Nanobody design against a YCII-related domain-containing protein

The target is a YCII-related domain-containing protein from Bacteroidota.

Target sequence: MKKFIVIYHSTPEANKEMAAATPKQQAKGMDAWMKWGAKCGAQLVDMGAPLVGGLAVALDGTSKKSRKNVSGYSILQADSMDKAKKLLKGHPHLKANAGCTLEINEVMPMPTM

Starting nanobody, numbered sequentially along the chain: QVQLVESGGGLVQAGGSLRLSCAASRRTDSINIVAWFRQAPGKEREFVAKIEWKDDSTTYGDSVKGRFTISRDKGKNTVYLQMDSLKPEDTAVYYCAAFDLRSFGYFVFGKIYWGQGTQVTVSS

All structures and binding effects described here are predicted by computation, and none has been measured.

Step 1 makes L101S in the nanobody's CDR3, and predicted affinity decreases. Leu101 lies against the target's Met30, Met34 and Met47, whereas serine only grazes Met30. Other CDR3 residues pick up contacts, including a backbone hydrogen bond from Gly110 to target Gly48, but these apparently cannot replace a hydrophobic side chain among the methionines. The starting design is kept.

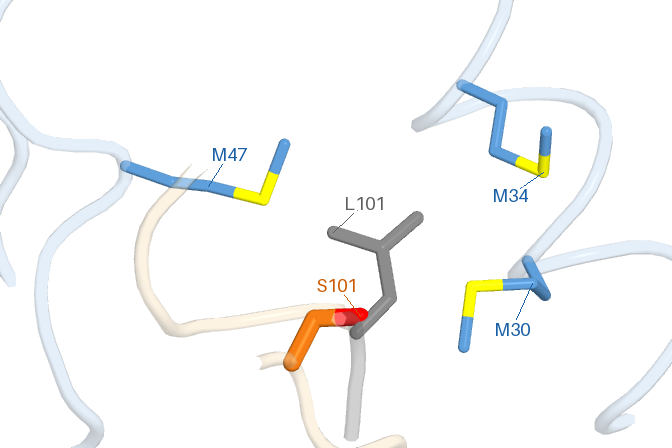
L101S beside target Met30, Met34 and Met47, with the old side chain gray, the new one orange and target residues blue. Dashes in these pictures mark polar contacts in a single prediction; the text counts only contacts that most of the models share.

Step 2, Y106D/G110S in CDR3, is computed to be unfavorable. Asp106 keeps the tyrosine's contacts with target Met18 and Ala96 and adds a hydrogen bond to His93, but gives up Ala21 and Gln25. Ser110 only brushes target Met47, while the binder's Leu101 loses Met34 and Met47. That disturbed packing may be the cost, though neither mutation is tested alone. Both are dropped.

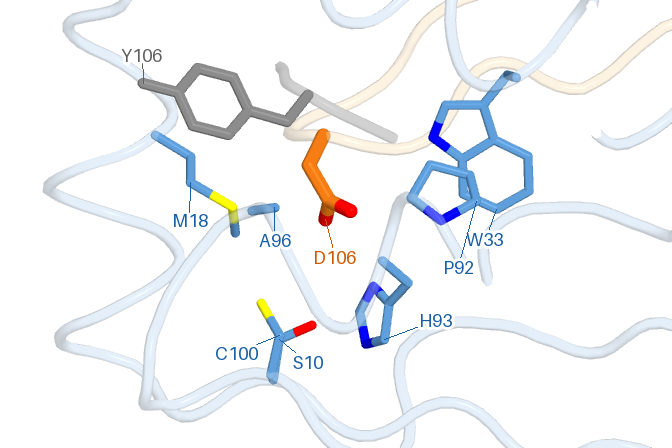
Y106D among target residues including Met18, Trp33, His93 and Ala96.

Step 3, S103N in CDR3, is predicted to boost binding. Serine hardly reaches the target's Gln26 and Met30, whereas the longer asparagine rests against Gln26 and hydrogen bonds to its backbone, plausibly securing the loop to this helix. The binder's Tyr106 also trades its Ala21 contact and Gln25 hydrogen bond for a Gly29 contact and a backbone hydrogen bond with Met18. This becomes the best design so far.

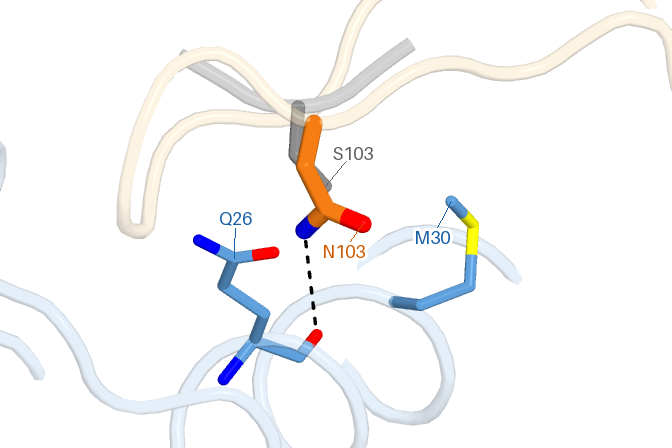
S103N with target Gln26 and Met30.

Step 4 tries N103S/F104R, which comes out far behind in the prediction. Restoring serine removes the interactions with target Gln26, and Arg104 finds no stable partner where phenylalanine lay on target Pro50. The loss seems larger than undoing step 3 would explain, suggesting that the aromatic ring matters. Asn103 and Phe104 stay.

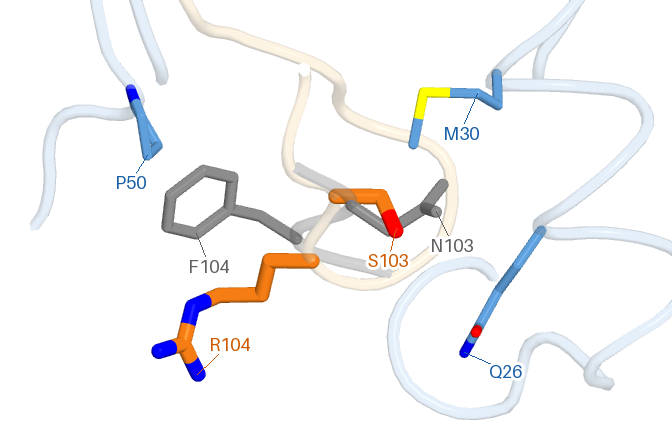
N103S/F104R with target Gln26, Met30 and Pro50.

In step 5, the CDR3 pair F109Y/I112Y is predicted to diminish binding. Phe109 touches target Tyr8 and the loop from Met47 to Pro50, but tyrosine retains only Ala49 and Pro50. Tyr112 gains target Leu44 and hydrogen bonds to the backbones of Gly37 and Gly41, while the binder's Phe107 moves off Ser71 and His93. The new hydrogen bonds may not repay the disrupted packing, and the pair is set aside.

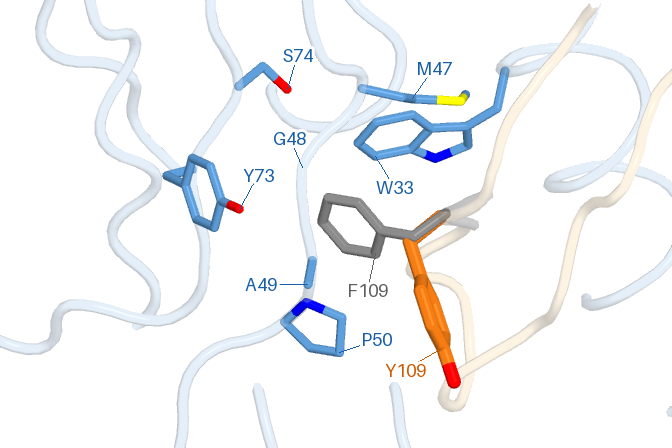
F109Y near target Trp33, Met47 through Pro50, Tyr73 and Ser74.

Step 6 introduces Y106G/F107L in CDR3, and predicted affinity increases. Leu107 contacts the same target residues as phenylalanine did: Tyr8, Trp33, Ser71 and His93. Gly106 gives up the tyrosine's packing and backbone hydrogen bonds, and the binder's Asn103 loses its hold on Gln26. The contacts do not explain the gain, although smaller side chains might let the loop settle with less strain. Both mutations are carried forward.

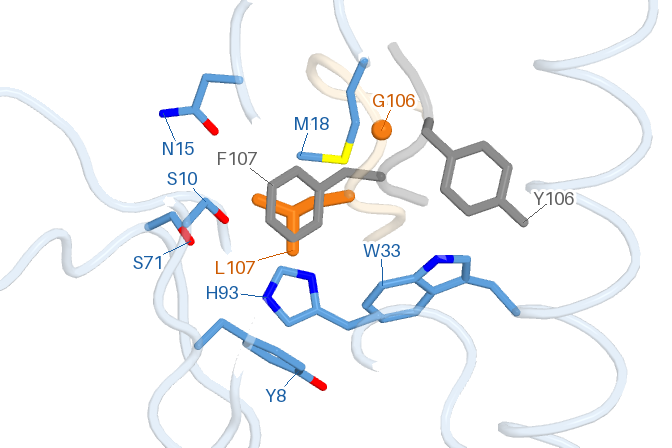
Y106G/F107L with target residues including Tyr8, Met18, Trp33, Ser71 and His93.

Step 7, N32L/I112L, changes CDR1 and CDR3 and comes out behind in the prediction. Asn32 only skims target Met30, and leucine there makes no lasting contact. Leu112 sits on target Gly37 just as isoleucine does. With so little change in contacts, the cause is unclear. Neither mutation is kept.

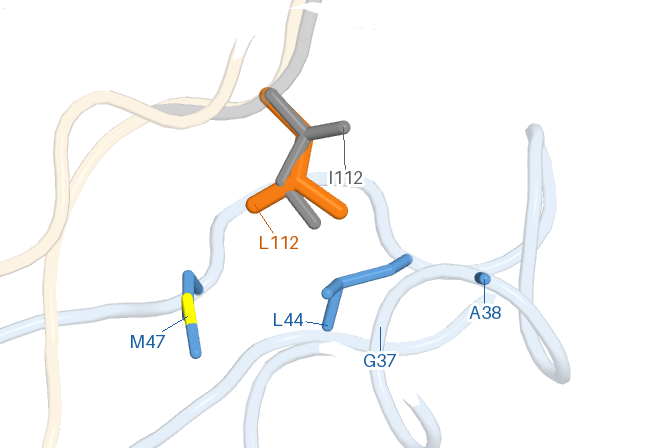
I112L with target Gly37, Ala38, Leu44 and Met47.

Step 8, F104R/G106Y, is computed to be strongly unfavorable. Arg104 does touch target Pro50 this time, and the restored Tyr106 reaches Met18, Ala21 and Ala96, but the binder's Phe109 loses target Tyr8. Both variants containing Arg104 fall far behind, which suggests that a charge suits this nonpolar patch poorly, though Tyr106 may contribute here. The step 6 design stands.

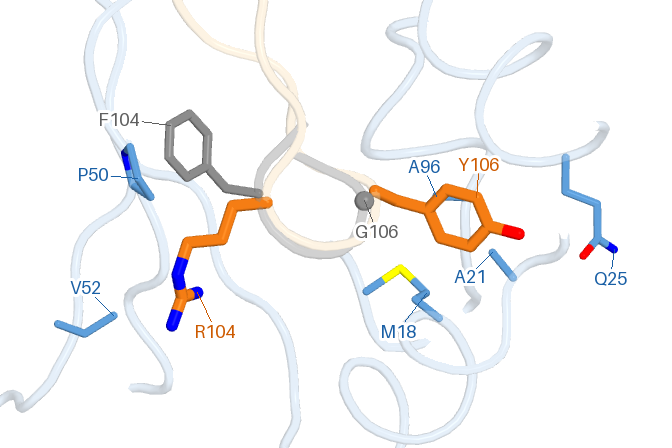
F104R/G106Y with target Met18, Ala21, Gln25, Pro50, Val52 and Ala96.

Step 9 combines CDR2 and CDR3 mutations as W53T/N103R and comes out ahead in the prediction. Neither tryptophan nor threonine at 53 engages the target consistently. Arg103 lies against target Gln26, which asparagine now scarcely reaches, and the binder's Phe104 gains Val52. Arginine's longer reach is a plausible reason, but an indirect effect of Thr53 cannot be excluded. Both join the best design so far.

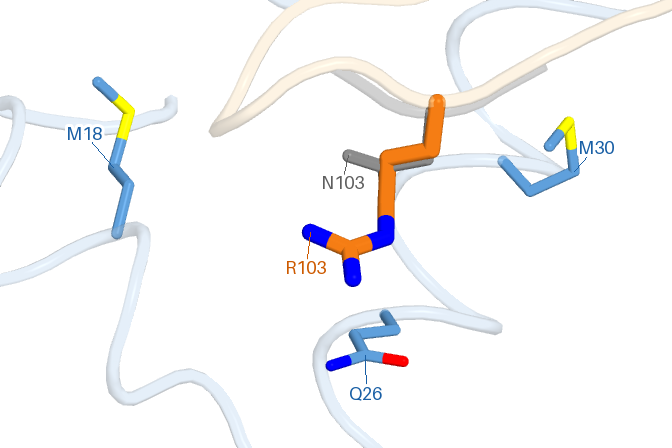
N103R with target Met18, Gln26 and Met30.

With F109M in step 10, predicted affinity is essentially unchanged. Methionine reproduces phenylalanine's contacts with target Tyr8 and Met47 through Pro50, so this site appears to need a fitting hydrophobic group, not necessarily an aromatic one. Phe109 is retained.

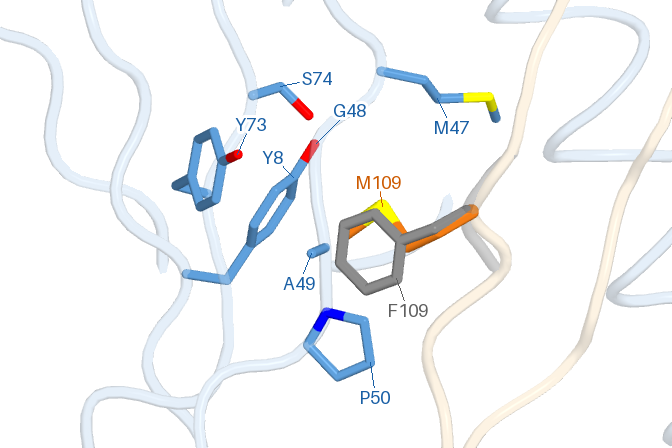
F109M with target Tyr8, Met47 through Pro50, Tyr73 and Ser74.

Step 11, R102T in CDR3, is computed to be about neutral. Both side chains make only glancing contact with target Met30, so neither the charge nor the length seems important to the interface. Arg102 stays.

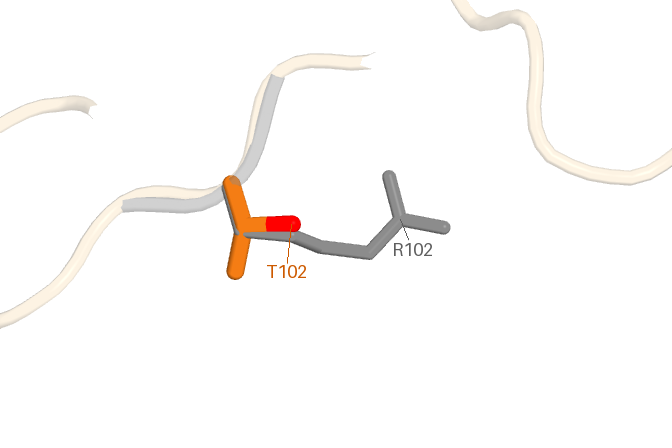
R102T, with no target residue close enough to be drawn.

Step 12 makes G106V/I112T, and predicted affinity decreases sharply. Val106 adds packing against target Met18 and Cys100, but Thr112 loses Gly37 and the binder's Phe104 loses Val52. Branched valine may restrict a backbone shape that glycine allows, or the smaller, polar threonine may cover the helix poorly. The two effects cannot be separated, and both mutations are discarded.

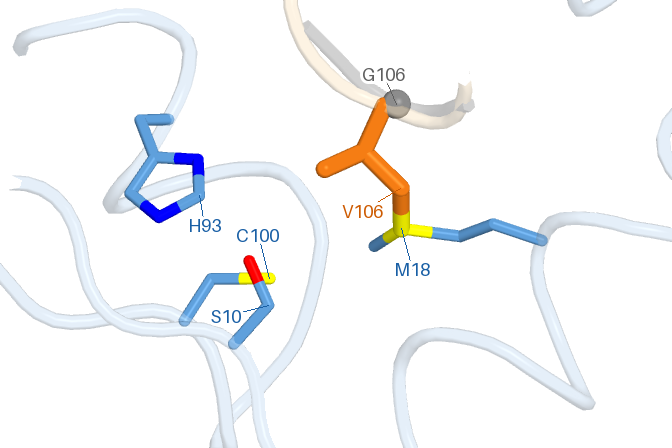
G106V with target Ser10, Met18, His93 and Cys100.

Step 13, L101D, is predicted to diminish binding greatly. Of the target methionines that leucine touches, aspartate keeps only Met30. The binder's Phe47, Arg103 and Leu107 also lose target Lys35, Gln26 and Tyr8, respectively. Placing a charge in this nonpolar cluster probably costs more than the neutral serine of step 1, so Leu101 remains.

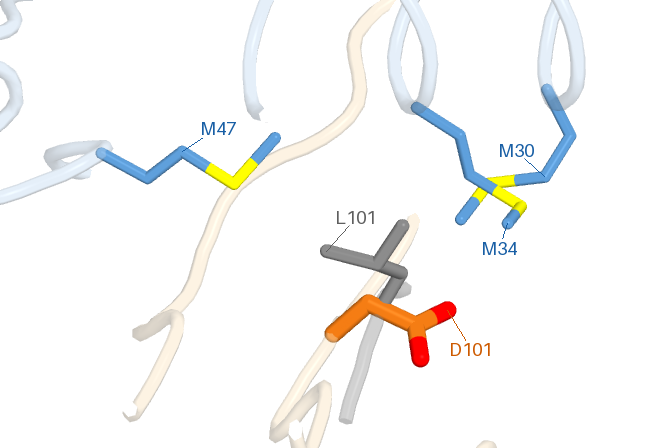
L101D with target Met30, Met34 and Met47.

In step 14, L101H/I112G comes out far behind in the prediction. His101 keeps target Met30 and Met47 but loses Met34, and Gly112 has no side chain to lay on target Gly37. Either loss could matter, and a new contact from the binder's Phe37 to Met34 does not appear to compensate. The pair is dropped.

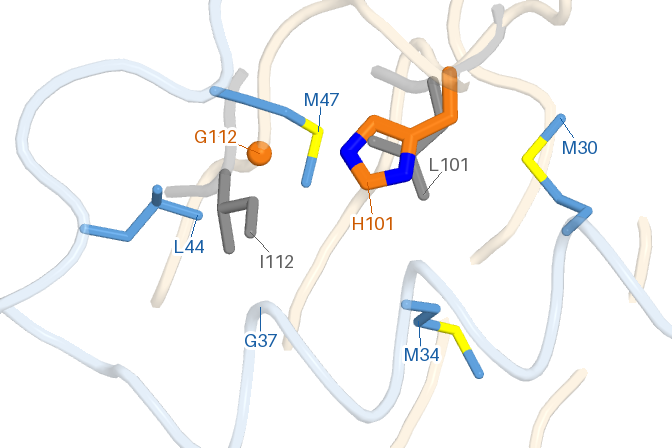
L101H/I112G with target Met30, Met34, Gly37, Leu44 and Met47.

Step 15, G110W in CDR3, is computed to be highly unfavorable. Glycine only brushes target Met47, and with tryptophan the complex cannot be modelled reliably, so there are no new contacts to interpret. There may be no room for the large ring, or the loop may depend on glycine's flexibility. Gly110 is kept.

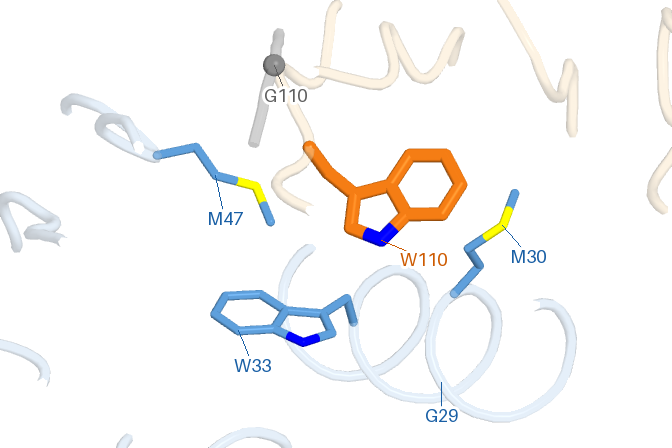
G110W with target Gly29, Met30, Trp33 and Met47.

Step 16 makes I33V in CDR1, and predicted affinity decreases. Both residues touch target Met34, so the contacts alone do not account for the drop. Valine, one carbon smaller, may fill the space less snugly. Ile33 stays.

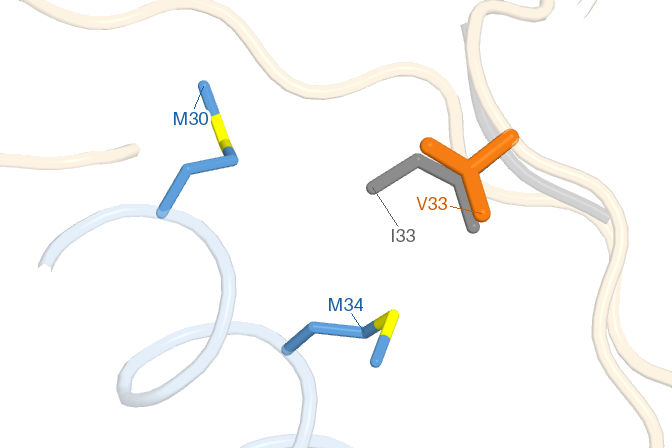
I33V with target Met30 and Met34.

The best design overall is that of step 9, which carries W53T/S103R/Y106G/F107L relative to the start. It comes out far ahead of the starting nanobody in the prediction, and its interface is modelled with confidence.

Final sequence: QVQLVESGGGLVQAGGSLRLSCAASRRTDSINIVAWFRQAPGKEREFVAKIETKDDSTTYGDSVKGRFTISRDKGKNTVYLQMDSLKPEDTAVYYCAAFDLRRFGGLVFGKIYWGQGTQVTVSS

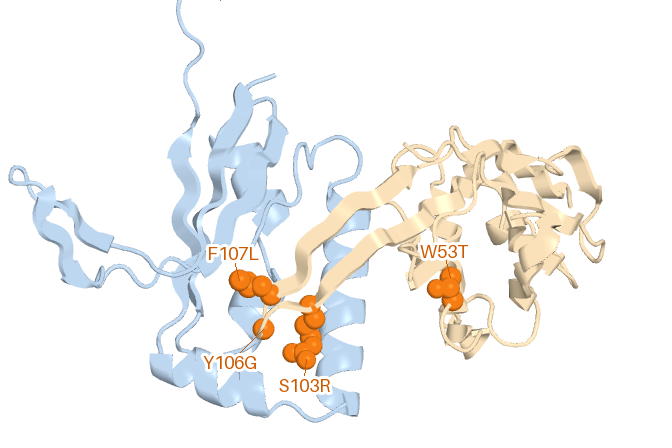
The final complex, with the target pale blue, the binder pale orange and side chains that differ from the start as orange spheres.

The predictions favor a largely hydrophobic interface built around the target's Met34. Binder residues Ile33, Phe47, Phe99 and Leu101 surround it, as does Lys50, which also forms a salt bridge with target Asp31. Leu101 extends to target Met30 and Met47, and every variant replacing it falls behind. Along the same helix, binder Val108 covers Met30 and Trp33, Ile112 covers Gly37, and framework Phe37 and Trp114 cover Ala38. Of these binder positions, only 33, 101 and 112 are varied, the last always alongside another mutation, and the original aliphatic residues fare best.

Elsewhere in CDR3, the predictions favor Phe104 on target Pro50 and Val52, phenylalanine or methionine at 109 on the Met47 to Pro50 loop, and Gly106 paired with Leu107, which meets target Tyr8, Trp33, Ser71 and His93. A polar side chain at 103 long enough to reach target Gln26 appears useful, while 102 tolerates threonine. They argue against polar or charged residues at 101, valine at 33, tryptophan at 110 and probably arginine at 104, and against adding hydrogen bonds at the expense of existing hydrophobic packing.